The starting design was a nanobody of 119 residues, modelled against an XRE family transcriptional regulator from Bacillaceae, and it had no well-defined position on that target. All structures and effects on binding described here were computed, and none was tested by experiment.

The target sequence was: MENTLDLKKDMHNIYIKAKKECNYNASRYLQMISTNESPVTIARKLTISNTPTEGFTKLWEMGRLDLTVEALIYENEEYHKFFTEEELYFIKNKLSKYSYL

The starting nanobody sequence was: QVQLVESGGGLVQAGGSLRLSCAASGSISSTNQQGWYRQAPGKQRELVATIISSGYTNYADSVKGRFTISRDNAKNTVYLQMNSLKPEDTAVYYCRHITYTRGGAEEYWGQGTQVTVSS

Modelled complex:
């Protein structure tokens, strides 16, 4: 559980950057990450879905896929231990489909 | 270093058309996304259209059906065809290129080209 606080902090930081750099206030996302629910559970809900979330789609439109939870997980190997190989493959494929990769 | 040069702006009557071009120079290896943004006096810069490396496009609601983004990969040039222009389209139009790296998004902007639509 050592890295779950780091994950929560990083998830908050991408909210701050999206608001500051993109003028995008992801208020529903902020509400989700501000609960006592595990950041890993929240991250899984946001990233492992067949339909891109509104937040993912808006960041894609703004050219800031680097601020998605998908990119956060993909780029930071210390978080990969929280996900299955199939989940990480799904995340990688989504990022590739939207030309992040 | 990378330079983006816009051209094709000018003065046009409402209902008219313009085609903007954005030529990239320098040593851009590959870009993940290209787009057009605009800024009217006293307003924030806003998205007009984007195109990603796979060819998918996206448009602001205010320009859907009137504007078309396209690109010529051989010339490293992105175009914005603007039809049925309205006075509300008056703005400086900027070209933007995005490359994703491990350090985040690297963005490049042109210096802008003025589009003025008279009524």
């Amino acid at each position: 559980m050592e890295n779950t606080l780091d994950l929560k902090k990083d998830m908050h930081n991408i909210y701050i950057k999206a608001k500051k750099e993109c003028n995008y206030n992801a208020s529903r996302y902020l509400q989700m990450i501000s609960t006592n629910e595990s950041p890993v559970t929240i991250a899984r809900k946001l990233t492992i879905s067949n339909t891109p979330t509104e937040g993912f789609t808006k960041l894609w439109e703004m050219g800031r896929l680097d601020l998605t939870v998908e990119a956060l997980i993909y780029e930071n190997e210390e978080y990969h231990k929280f996900f299955t190989e199939e989940e990480l493959y799904f995340i990688k494929n989504k990022l590739s489909k939207y030309s992040y990769l | 270093q990378v330079q983006l040069v816009e051209s094709g702006g000018g003065l046009v009557q409402a209902g008219g058309s313009l085609r903007l071009s954005c030529a990239a120079s320098g040593s851009i290896s590959s870009t993940n996304q290209q787009g057009w943004y605009r800024q009217a006096p006293g307003k924030q810069r806003e998205l007009v259209a984007t195109i990603i490396s796979s060819g998918y496009t996206n448009y602001a609601d205010s320009v859907k059906g009137r504007f078309t983004i396209s690109r010529d990969n051989a010339k490293n040039t992105v175009y914005l065809q603007m039809n049925s222009l309205k006075p509300e389209d008056t703005a400086v139009y900027y070209c933007r290129h995005i490359t994703y790296t491990r350090g985040g998004a690297e963005e490049y902007w042109g210096q802008g080209t003025q589009v003025t639509v008279s009524s």

Residues are numbered sequentially along each chain, without an antibody numbering scheme. Each design was built from, and compared with, the best one so far, here called the current lead.

The first design put proline in place of Ala105 in the binder's CDR3, and predicted binding deteriorated. Proline restricts the backbone and removes an amide hydrogen, which may have disfavoured a useful loop shape. However, neither version could be placed reliably on the target, so no contact explained the result.

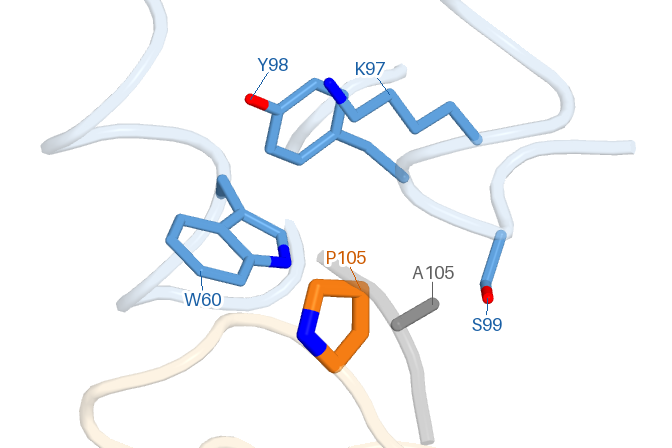
Proline (orange) in place of binder Ala105 (gray), with target Trp60, Lys97, Tyr98 and Ser99 (blue) and the old binder laid onto the new pose. Dashes in these pictures mark polar contacts in a single prediction; the description keeps to bonds found in a majority of the models.

Judged against the current lead, still the starting sequence, glutamate in place of Tyr100 in the binder's CDR3 diminished predicted binding. The replacement exchanged a broad aromatic ring for a negatively charged side chain. The binder's position remained uncertain, so the loss could not be traced to any target residue.

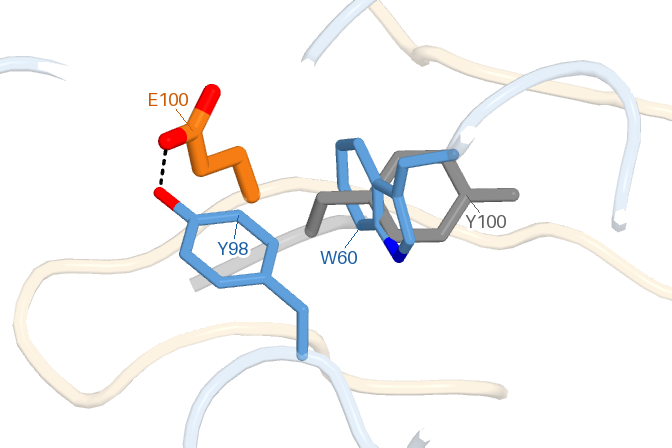
Glutamate in place of binder Tyr100, overlaid in the new pose, with target Trp60 and Tyr98.

Introduced into the current lead, serine in place of binder Tyr100 loosened modelled binding. Again no dependable arrangement emerged. Serine keeps a hydroxyl but lacks the ring and its reach, which suggested that a hydroxyl alone could not stand in for tyrosine.

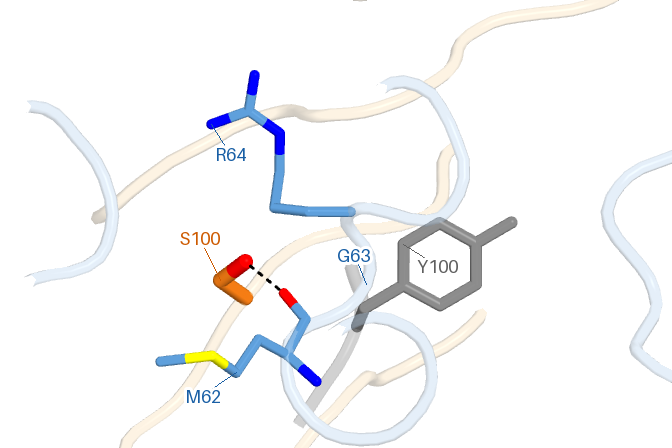
Serine in place of binder Tyr100, overlaid in the new pose, with target Met62, Gly63 and Arg64.

The sequence containing arginine in place of binder Tyr100 was predicted to bind more loosely. There were no trustworthy contacts to compare. Since acidic, basic and small polar residues had all fallen short, loss of the tyrosine seemed a likelier cause than any particular charge.

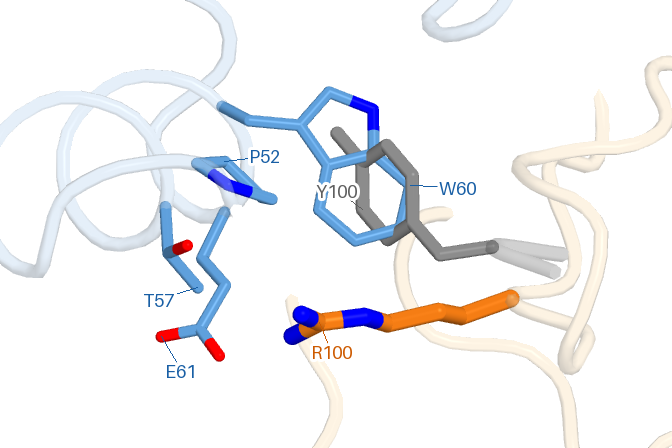
Arginine in place of binder Tyr100, overlaid in the new pose, with target Pro52, Thr57, Trp60 and Glu61.

With glycine in place of Ser54 in the binder's CDR2 and glutamine in place of its Tyr100, computed binding declined. Glycine makes a loop more flexible, and glutamine offers hydrogen bonding without an aromatic face. The complex stayed ill-defined, and the effects of the two replacements could not be separated.

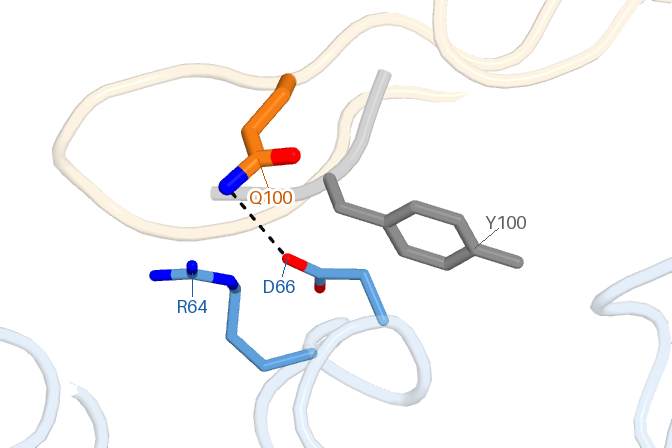
Glutamine in place of binder Tyr100, overlaid in the new pose, with target Arg64 and Asp66.

Compared with the current lead, leucine in place of Arg96, at the base of the binder's CDR3, gave weaker predicted binding. A long, charged hydrogen-bond donor had become a shorter, purely nonpolar residue. That polar function may have mattered, although neither model was secure enough to identify a partner for it.

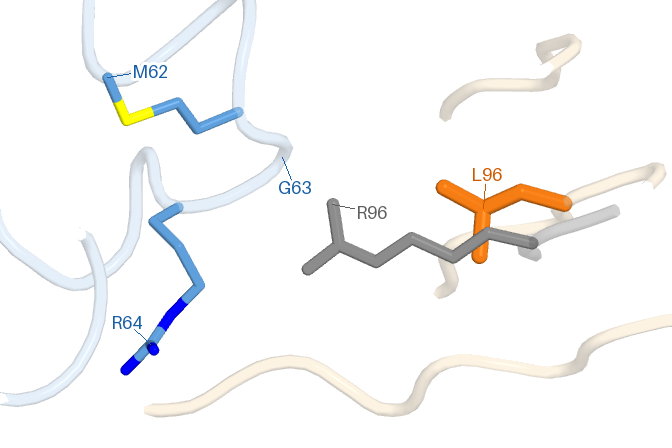
Leucine in place of binder Arg96, with target Met62, Gly63 and Arg64.

Built into the current lead, tyrosine in place of Asn32 in the binder's CDR1 reduced the expected binding. The larger aromatic side chain did not settle the nanobody on the target, and the contacts offered no explanation. The starting sequence remained the current lead.

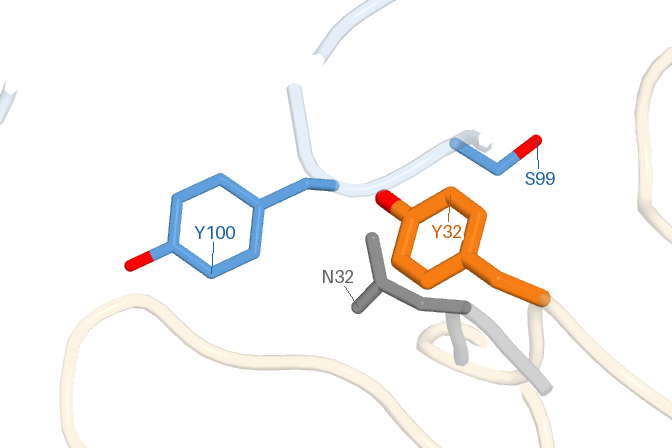
Tyrosine in place of binder Asn32, with target Ser99 and Tyr100.

The sequence carrying serine in place of Ile52 in the binder's CDR2 was predicted to bind more tightly. The previously unplaced nanobody now took up a credible position, with Ser52 just grazing target Ser99. So light a contact hardly explained the gain, but exchanging a bulky, branched side chain for a small polar one may have let the loop approach the target. This design became the current lead.

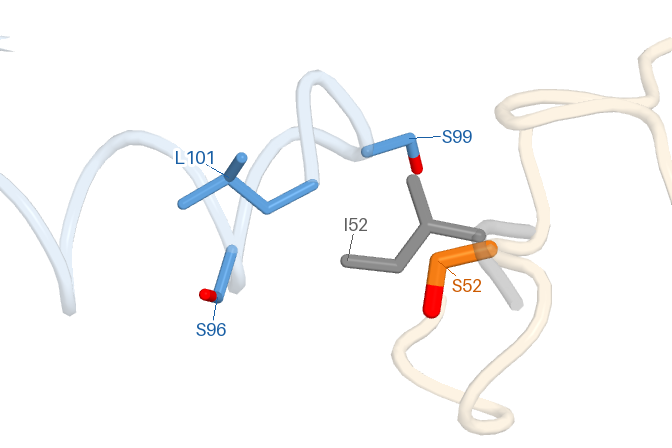
Serine in place of binder Ile52, overlaid in the new pose, with target Ser96, Ser99 and Leu101.

For arginine in place of Tyr56 in the binder's CDR2, the result was a steep fall in predicted binding. The tyrosine had rested against target Lys97, whereas the arginine variant had no reliable placement. A positive charge beside that lysine was plausibly unfavourable, and a ring suited to lying along its hydrocarbon stem had also been lost. Tyr56 was kept.

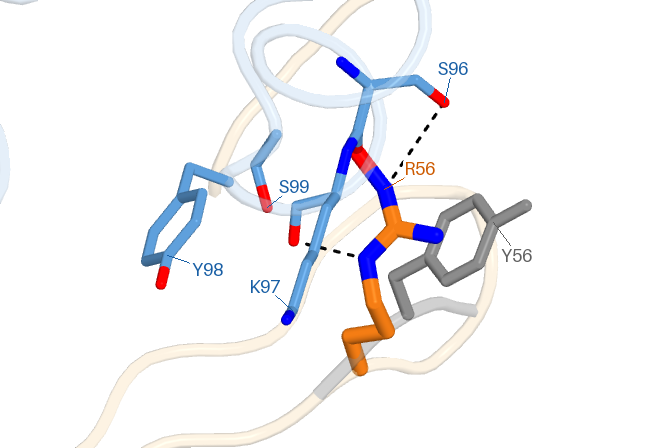
Arginine in place of binder Tyr56, with target Ser96, Lys97, Tyr98 and Ser99.

Judged against the current lead, phenylalanine in place of binder Tyr56 together with arginine in place of binder Gly104 left predicted binding about the same. Phe56 lay against target Trp60, where the tyrosine had met Lys97. In CDR3, Arg104 only brushed target Asp66, as the glycine had, and formed no salt bridge. Elsewhere, binder Asn32 gained a hydrogen bond to the backbone of target Ser99, while binder Thr50 lost its contact with Trp60. These shifts may have cancelled out, and neither replacement was carried forward.

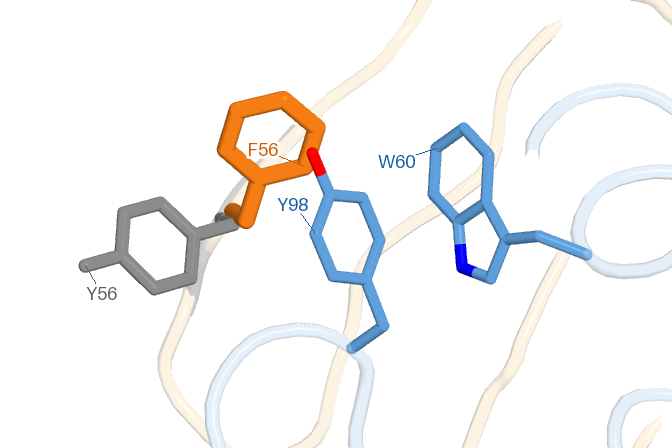
Phenylalanine in place of binder Tyr56, overlaid in the new pose, with target Trp60 and Tyr98.

Engineered into the current lead, asparagine in place of Gln33 in CDR1 and isoleucine in place of Thr50 in CDR2 greatly tightened modelled binding. Gln33 had made only glancing contact with target Trp60, Gly63, Tyr98 and Ser99. The shorter Asn33 sat against Trp60 and formed hydrogen bonds to it and to the backbone of Tyr98. Ile50 kept the threonine's contact with Trp60 and extended it to target Glu61. A better-positioned amide and a larger nonpolar surface probably both suited the tryptophan, though this design could not apportion the credit. The pair was carried forward.

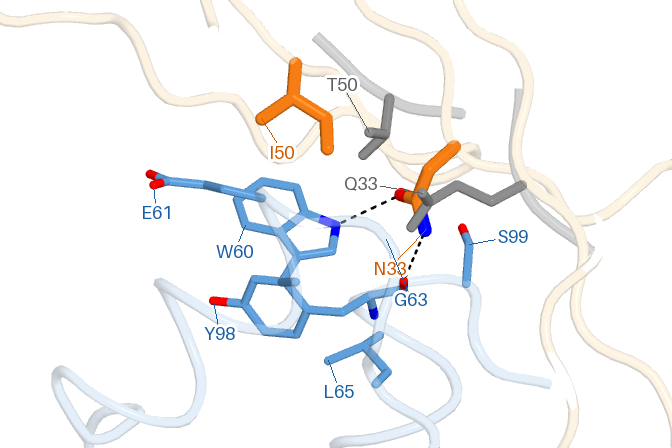
Asparagine in place of binder Gln33 and isoleucine in place of binder Thr50, with target Trp60, Glu61, Gly63, Leu65, Tyr98 and Ser99.

The sequence containing glycine in place of Ile98 in the binder's CDR3 was predicted to bind far more loosely. Ile98 had covered target Gly63, and without it the nanobody lost its defined position. A target glycine leaves backbone exposed for a nonpolar side chain to lie on, so the replacement probably removed a close fit, and it may also have slackened the loop. Ile98 was retained.

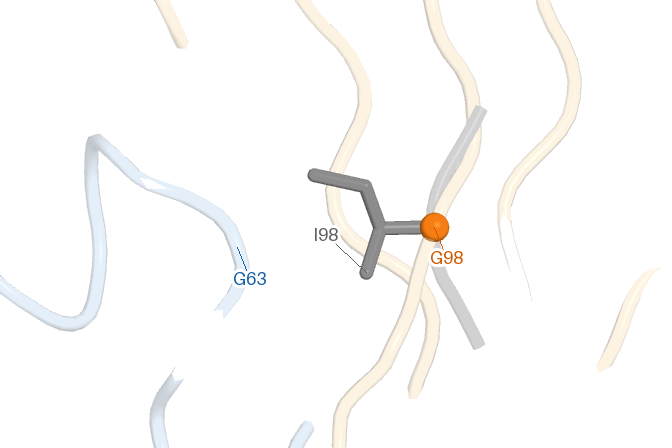
Glycine in place of binder Ile98, with target Gly63 and the variant laid onto the earlier design's pose.

With leucine in place of binder Tyr56, predicted binding improved. In the current lead the tyrosine had lain against target Trp60, Lys97 and Tyr98, and leucine met the same residues, while a hydrogen bond from binder Ser53 to target Ser99 was lost. The contacts alone therefore did not account for the gain. Taken with the arginine and phenylalanine designs, it suggested a site that needed nonpolar bulk and fitted a branched chain better than a ring. Leu56 joined the current lead.

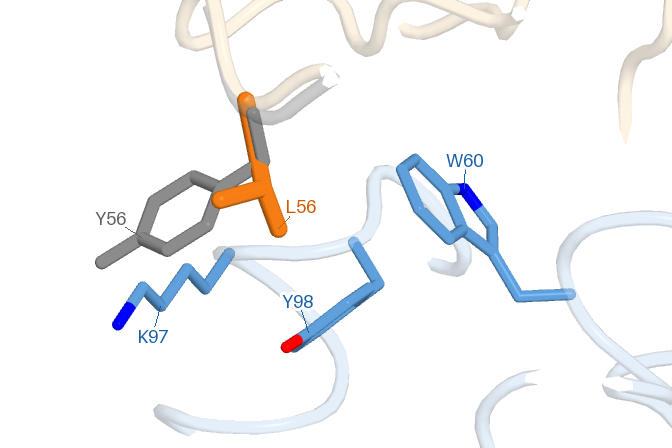
Leucine in place of binder Tyr56, with target Trp60, Lys97 and Tyr98.

Relative to the current lead, glutamine in place of binder Asn32 diminished computed binding. The backbone of Asn32 had formed a hydrogen bond to target Ser99, but Gln32 scarcely reached that residue, and neighbouring binder Thr31 no longer rested on it. Binder Ser53 regained its hydrogen bond to Ser99, apparently without making up the difference. The longer side chain may have shifted CDR1, and Asn32 was kept.

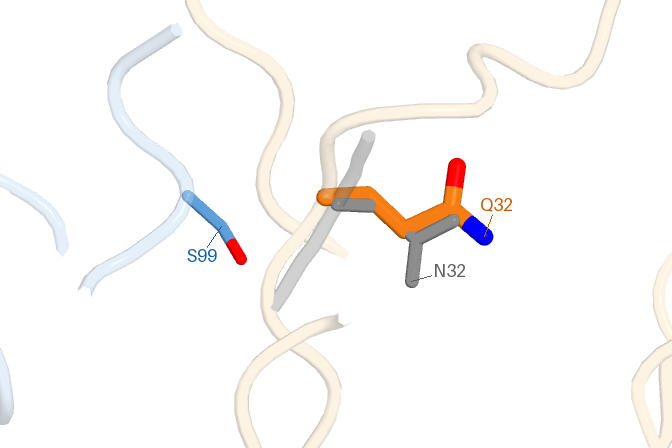
Glutamine in place of binder Asn32, with target Ser99.

Restored to the current lead, threonine in place of Ile50 sharply loosened predicted binding. The isoleucine had pressed against target Trp60 and Glu61, whereas the smaller, more polar threonine left the complex poorly defined. This isolated a large contribution from Ile50 in this background, probably through nonpolar packing. Threonine had allowed a defined complex earlier, alongside binder Gln33 and Tyr56, so its effect seemed to depend on its neighbours. The reversion was discarded.

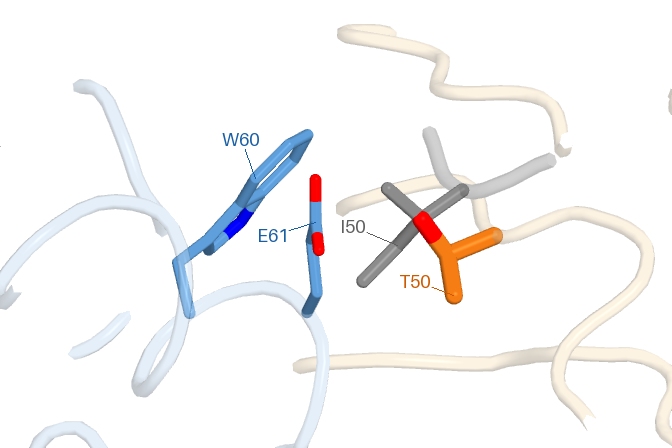
Threonine in place of binder Ile50, with target Trp60 and Glu61.

The sequence containing methionine in place of binder Ser54 and leucine in place of binder Tyr100 was expected to bind much more weakly. Ser54 had formed a hydrogen bond to the backbone of target Lys97. Binder Tyr100 had hydrogen-bonded to the backbone of target Gly63, Arg64 and Leu65, while nestling against those residues and the target's own Tyr100. Neither nonpolar replacement was suited to renewing those bonds, and the variant could not be positioned with confidence. Either or both may have been responsible, and neither was kept.

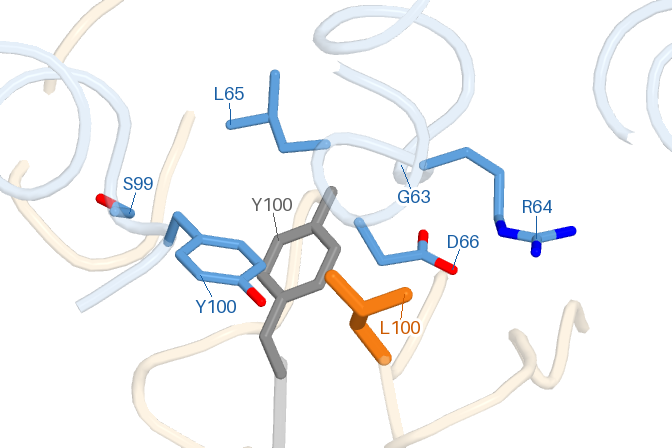
Leucine in place of binder Tyr100, with target Gly63, Arg64, Leu65, Asp66, Ser99 and Tyr100.

The best design overall thus carried asparagine in place of Gln33, isoleucine in place of Thr50, serine in place of Ile52 and leucine in place of Tyr56. It had a well-defined modelled interface and was predicted to bind far better than the starting nanobody.

Its sequence was: QVQLVESGGGLVQAGGSLRLSCAASGSISSTNNQGWYRQAPGKQRELVAIISSSGLTNYADSVKGRFTISRDNAKNTVYLQMNSLKPEDTAVYYCRHITYTRGGAEEYWGQGTQVTVSS

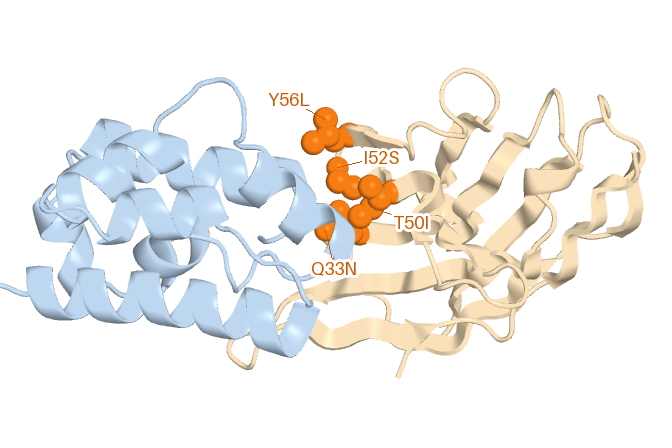
The whole final complex, with the target pale blue, the binder pale orange and the side chains that differ from the start as orange spheres.

For this target, the predictions favoured a binder that surrounded target Trp60 with nonpolar side chains and short amides. Binder Ile50 and Leu56 supplied the aliphatic surface, reaching to target Glu61 and to Lys97 and Tyr98, respectively. Binder Asn33, never tested alone, added packing and hydrogen bonds, and binder Asn58 lay against Trp60 while bonding to Glu61. Framework Tyr37 and Leu47 also engaged that glutamate.

Around this centre, the models favoured close contact with the target's backbone. In CDR2, the small hydroxyl side chains of Ser52 and Ser54 bonded to the backbone of target Lys97, while the main chain of binder Asn32 and Ser53 held target Ser99. In CDR3, Arg96 donated a hydrogen bond to the backbone of target Met62, Ile98 covered Gly63, and Tyr100 offered both a ring and a hydroxyl to the target loop from Gly63 to Leu65.

The predictions argued against a positive charge at binder position 56, threonine at 50, isoleucine at 52 and glycine at 98, and against the larger residues tried at 32. On less certain structural evidence, they also disfavoured leucine at 96, proline at 105 and every substitute tried for the binder's Tyr100.